Student: The target is a WhiB family transcriptional regulator from Nocardia, with this sequence: MTETAFPTWRDRAACRDHDPELWFPLPSQTATTARAICVDCPVRRACGAEALTTGENFGIRAGFSMSNERAALRVFLDVVSGLCDTCGREMHVKINLRTCAECRRVARGEAGDHEAVRAHIEHLREVARMTIRDIANRAGVARATVRDIGTGARTAITSDTATRILAVEPAGVRV

The starting minibinder is: SEKERRKEVLELVKEAFELVDIFQYKFKDNPELQKLTKEMNGLTAFSLAYYQADPEFAFELIQQAYSIAEEIKKKS

Computed backbone of the complex, before any changes:
């Protein structure tokens, strides 16, 4: 990997031909001139995608304020691609739904860590020799839920489901 | 047409952001009106996000933003 990557999209950015202070408004200003220029920028999506990846929290990117409009920027990046506007995951969704179920659960504070839960299910199966049915019964969740998390078919899980599965302790080894 | 609606929404969004600027300055010491102004800004930003892909939904969002603008004017 090089020490730096020189992104080709920056050379085509519409903002290069303007006063850069237009993209750094005072907190009480909406920067309408900068936003209008960004709307017609040929590299608008690349600019917005980089801004979200780098975690910028100030200024205007892709026509959006990075201090308080990140959710709207995510929607913009994904509305024509069928991608979740928060995480970029491909979705099979109706036109008026722009976030995947997992990201909506995270926004409500309901998401569980699917990687940790899958790893725990694998541990219970491999080390404790528990069946999917054993795990589901002890966790108080459906067999299909445990199976689908374990295989990776389901990654969107609630924190309640995650907590229940993670609380299952290995059964003793049968002799 | 969707092309005409996209142009209409974009113009309404630009005007709404200018109005948000005015409200943020004018009512900086009024918490109730500042809350409404932030809601107006959010709806305007989401309208901008959708206007190319779903101009009818974007139009609905910007109409809600202008409804909040009328509420702000009424309460001021």

All structures and binding outcomes here are computational predictions, and none comes from an assay.

The first round is A53M. What does it do?

Tutor: A53, on the binder's second helix, rests against target V79. With methionine there, the modelled interface deteriorates sharply, so the starting design remains our reference for comparison. M53 keeps V79 and also reaches target V80, S81 and H92. Those added contacts don't explain the loss, though the longer side chain may be awkward to accommodate.

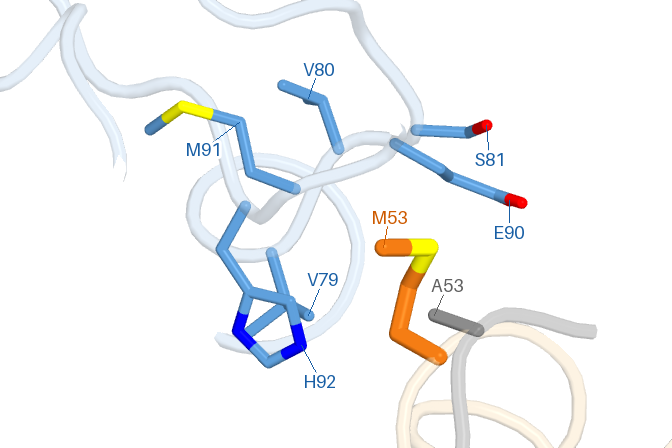
A53M is shown with the old side chain in gray, the new one in orange, and target residues including V79, V80, S81 and H92 in blue. Only one of the repeated predictions is pictured each time, with dashes for its possible hydrogen bonds; the text follows the consensus of the predictions, so the two can differ.

Student: What about L48F, on the same helix?

Tutor: Binder L48 lies against target F64. The modelled interface improves greatly, and this design becomes the reference. F48 touches target V39 and G63 as well as F64, so the broad ring probably covers this nonpolar patch more fully than leucine. Elsewhere, binder Y25 meets target S28 and binder N41 gains a hydrogen bond to target N68, while binder F17 and V20 lose their contacts with target T30.

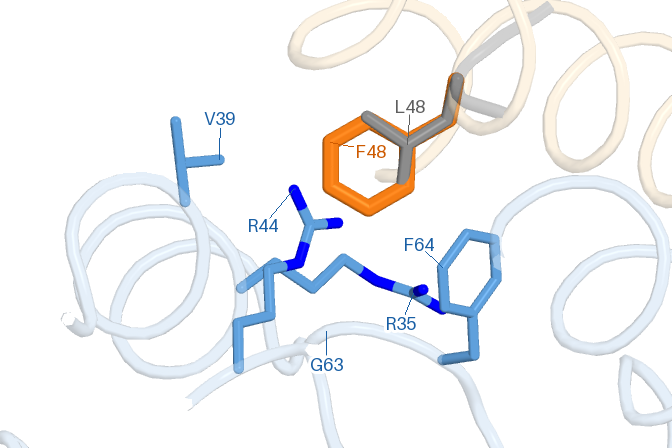
L48F appears near target V39, G63 and F64, with the old binder laid onto the new pose.

Student: With F48 carried forward, how does E18Q fare?

Tutor: E18, on the binder's first helix, touches target T32. Exchanging its acid for an amide makes the modelled interface deteriorate, so E18 stays. Q18 still touches T32, but hydrogen bonds around target T30 rearrange, and the recently gained contacts with target S28 and N68 disappear. The charge may help settle this helix, although the cause is unclear.

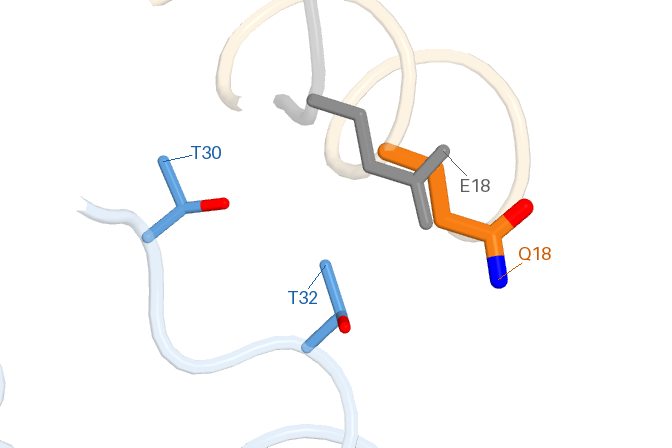
E18Q is drawn beside target T30 and T32.

Student: And Y50I, back on the second helix?

Tutor: Binder Y50 lies across target V75 and V79. The modelled interface deteriorates badly, and the substitution is dropped. The variant has no reliable predicted placement, so there are no new contacts to read. Isoleucine is hydrophobic, but it is shorter and branches near the backbone, so it may be unable to span both valines as the ring does.

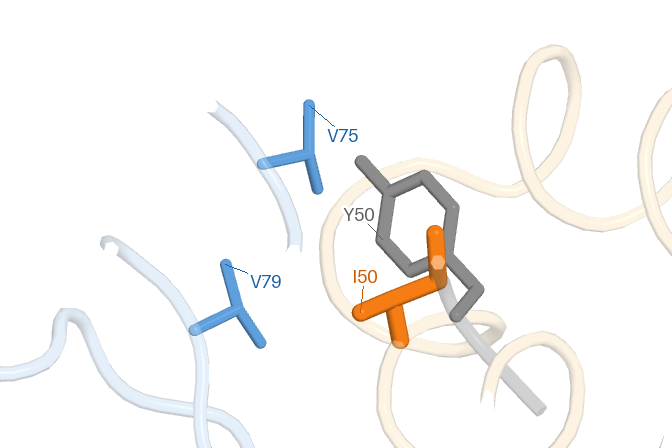
Target V75 and V79 are shown with Y50I.

Student: E2R reverses a charge. What follows from that?

Tutor: E2 sits at the start of the binder's first helix and has no lasting contact with the target. The modelled interface is essentially unchanged, and the reference stands. Arginine finds no steady partner either, which is probably why the charge matters so little.

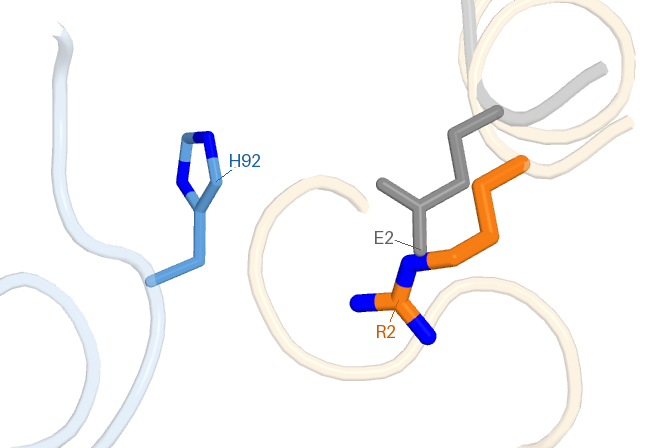
E2R is pictured with target H92.

Student: What happens with F48E?

Tutor: This replaces the binder ring that touches target V39, G63 and F64. The modelled interface deteriorates severely, so F48 is kept. The binder can no longer be placed with confidence. Burying a carboxylate against nonpolar groups costs it favorable interactions with water, which could explain why glutamate fails at a site that accepts leucine and prefers phenylalanine.

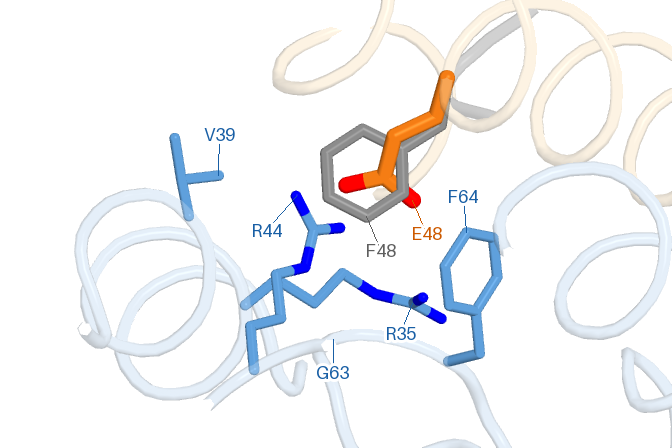
F48E is laid onto the reference pose near target V39, G63 and F64.

Student: How about its neighbor, with A49Y?

Tutor: Binder A49 nestles among target F64, V75 and F76. A large deterioration of the modelled interface follows, and alanine stays. No dependable arrangement of the complex emerges. Alanine's side chain is only a methyl group, and it likely lets the second helix approach the target too closely to leave room for tyrosine.

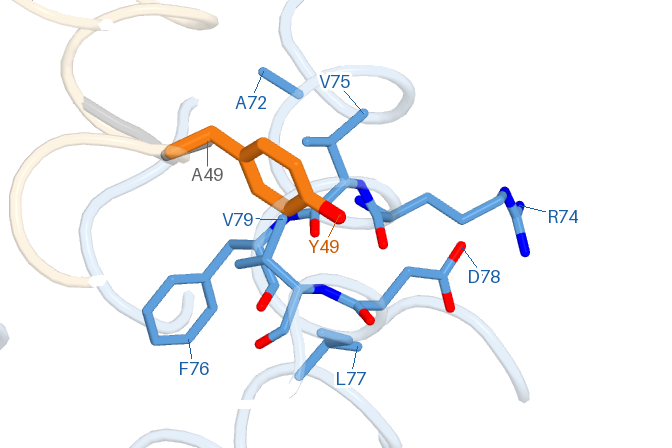
A49Y is superimposed on the reference pose beside target A72, V75, F76 and V79.

Student: What does F17N do on the first helix?

Tutor: In the reference, binder F17 leans on target R35. The modelled interface deteriorates greatly, leaving the reference as it is. The variant's position on the target is uncertain. An aromatic ring can lie along arginine's carbon chain or its flat, charged end, and small, polar asparagine probably cannot supply that surface.

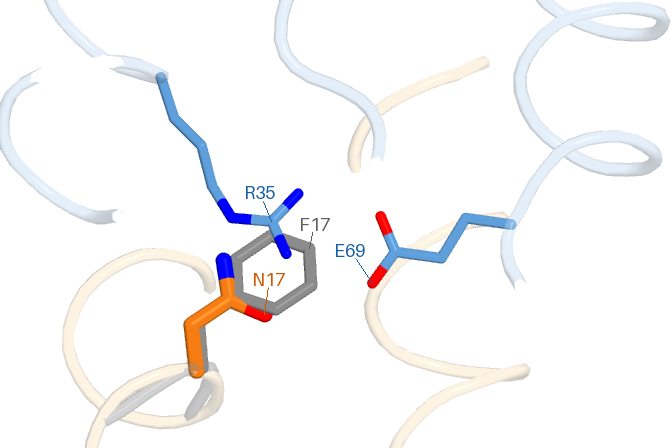
F17N is overlaid on the reference pose with target R35 and E69.

Student: Does A49F behave any differently from the tyrosine version?

Tutor: It replaces the same methyl group among target F64, V75 and F76, and again the modelled interface deteriorates steeply, so it is set aside. There is no trustworthy placement. Since phenylalanine lacks tyrosine's hydroxyl, the ring's bulk looks like the shared problem.

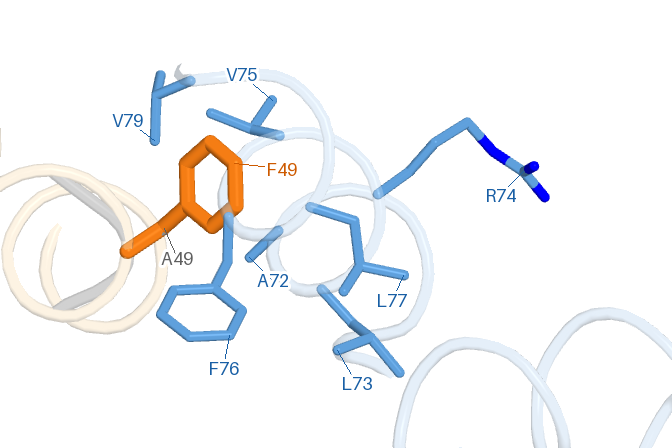
A49F is set on the reference pose near target A72, V75, F76 and V79.

Student: What comes of D21Y?

Tutor: D21, on the binder's first helix, touches target T30 and forms a hydrogen bond with it. Here the modelled interface deteriorates heavily, and D21 is retained. The prediction settles on no convincing complex. Compact aspartate seems well suited to accepting a hydrogen bond from this target loop, whereas tyrosine may both lose that geometry and crowd the loop.

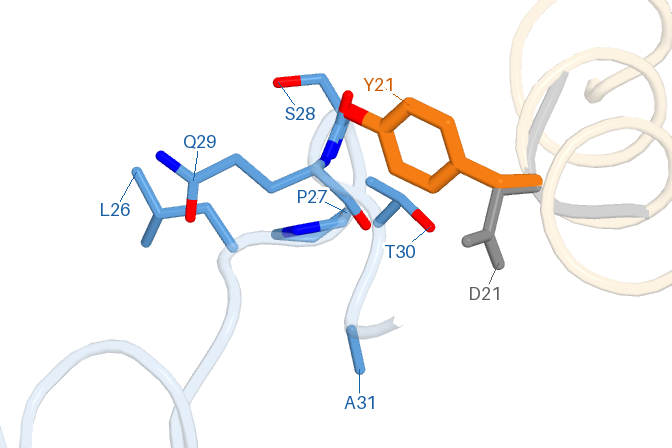
D21Y is laid onto the reference pose alongside target L26 through A31.

Student: And the round with F46K?

Tutor: F46, on the binder's second helix, covers A71, A72 and V75 on a target helix. Lysine makes the modelled interface deteriorate drastically and is not kept. The binder's placement becomes unreliable. Those small nonpolar side chains offer no partner for a positive charge, which is a plausible reason.

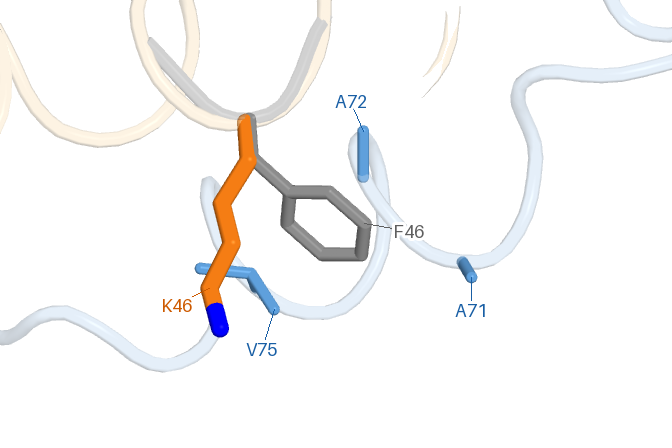
F46K is overlaid on the reference pose next to target A71, A72 and V75.

Student: Valine is much smaller than an aromatic residue. How does A49V do?

Tutor: The binder alanine among target F64, V75 and F76 gains just two methyl groups. Even so, the modelled interface deteriorates by a wide margin, and A49 remains. Once more there is no credible placement. The space appears too tight even for valine, whose weaker tendency to form helices could add to the cost.

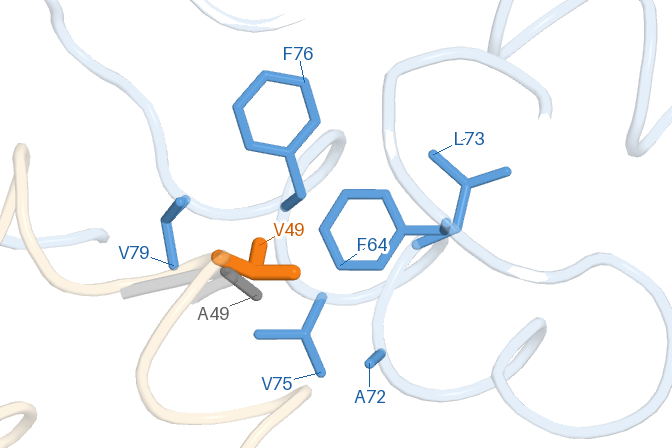
A49V is placed on the reference pose among target F64, A72, V75 and F76.

Student: What is the effect of F17E?

Tutor: It puts an acid where the binder's ring meets target R35. The modelled interface deteriorates strongly, so F17 stays. One might expect a salt bridge, but no reliable complex supports one. Taken with asparagine, this suggests that the position needs a broad packing surface more than a polar partner for arginine.

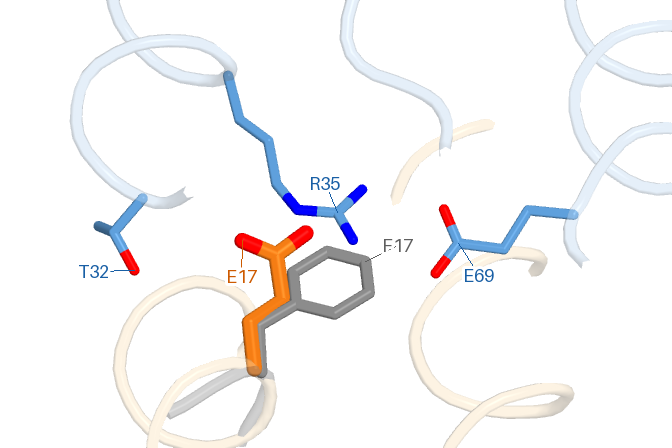
F17E is superimposed on the reference pose with target T32, R35 and E69.

Student: How does R6S compare with the reference?

Tutor: R6, early in the binder's first helix, only grazes target E90. The modelled interface holds about level, and the reference is unchanged. Serine makes no persistent target contact, so the arginine's fleeting encounter probably contributes little.

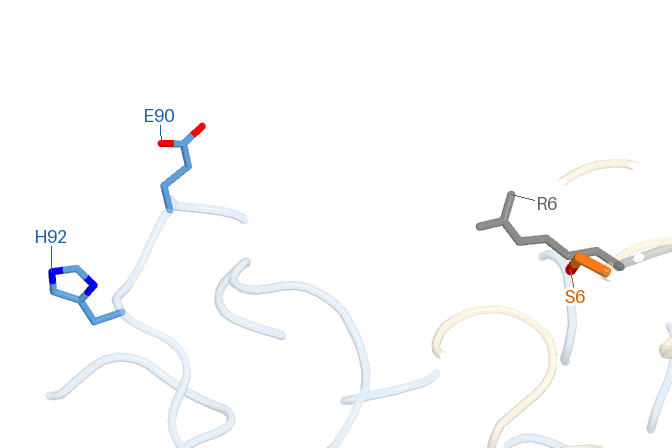
R6S is shown with target E90 and H92.

Student: What about K14M, further along that helix?

Tutor: Binder K14 just brushes target T32 and A36. With this substitution the modelled interface improves, giving a new reference that carries both M14 and F48. M14 settles against target R35 and A36, and binder Y25 picks up target P27. Methionine is long and flexible like lysine but uncharged, so it can probably lie beside the arginine without repulsion.

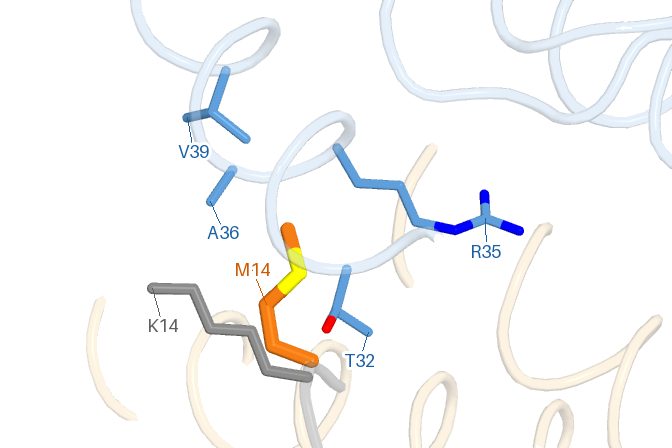
K14M is drawn with target T32, R35, A36 and V39.

Student: What does A49V do now that M14 is present?

Tutor: Binder A49 still sits among target F64, V75 and F76. The modelled interface again deteriorates sharply, and valine is rejected. This time the binder shifts, leaving V49 with no stable target contact. Binder L10 also loses target V39, and binder F46 loses target A71. That fits the idea that extra bulk here pushes the helix out of its seat.

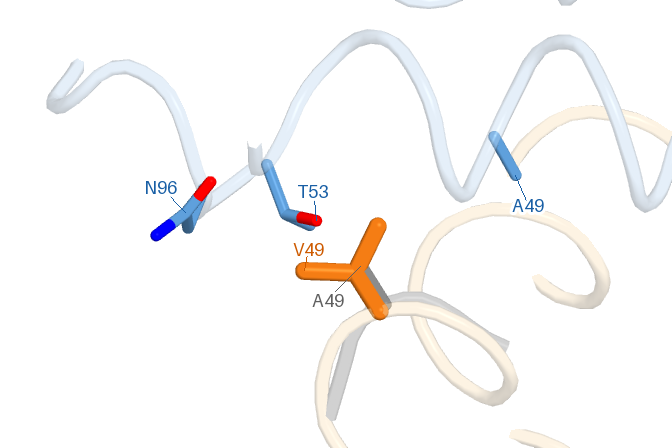
Binder A49V is shown with the target's own A49, T53 and N96, the old binder being laid onto the new pose.

Student: And F46L?

Tutor: Binder F46 still covers target A71, A72 and V75. There is little change in the modelled interface, and the reference keeps phenylalanine. L46 touches only V75, yet that appears to suffice. Set beside the lysine result, this suggests that nonpolar character matters more here than the ring itself.

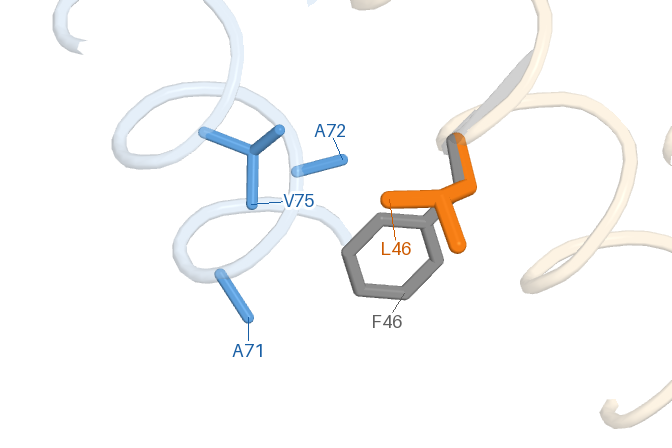
F46L appears beside target A71, A72 and V75.

Student: Which design comes out best overall?

Tutor: The one carrying K14M/L48F, whose modelled interface improves greatly on the start and is predicted with confidence. Its sequence is: SEKERRKEVLELVMEAFELVDIFQYKFKDNPELQKLTKEMNGLTAFSFAYYQADPEFAFELIQQAYSIAEEIKKKS

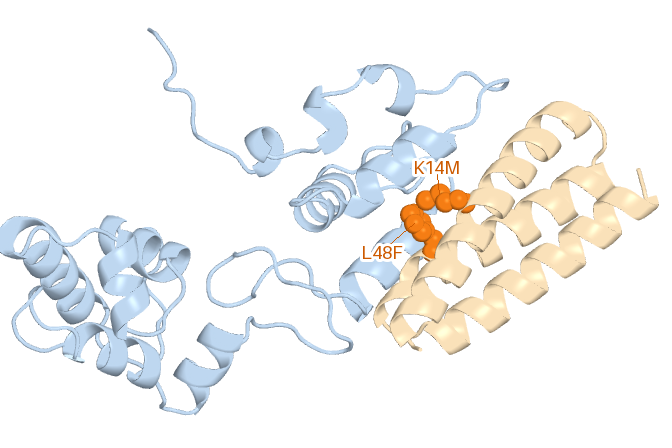
The whole final complex shows the target in pale blue and the binder in pale orange, with the side chains changed by K14M/L48F as orange spheres.

Student: So what does this target want from a binder?

Tutor: The predictions favor a closely fitted, largely nonpolar face on the binder's second helix. Position 48 does best with phenylalanine against target V39, G63 and F64, while position 49 needs to stay as small as alanine among target F64, V75 and F76. Position 46 accepts phenylalanine or leucine against target V75. Tyrosine is preferred to isoleucine at 50, across target V75 and V79, and alanine to methionine at 53.

On the first helix, they favor uncharged methionine at 14 and an aromatic ring at 17, both against target R35. Acids suit 18 and 21: in the final model both form hydrogen bonds to target T30, with binder E18 also bonding to target T32 and binder D21 to the backbone of target A31. Binder L10, Y25, N41 and A45 make contacts too, but their preferences are untested, and the substitutions at 2 and 6 make little difference.

For predicted binding, avoid added bulk at binder positions 21, 49 and 53, and avoid trading the nonpolar side chains at 17, 46 and 48 for polar or charged ones. Hydrophobic side chains are favored only where their size and shape suit the patch of target they face.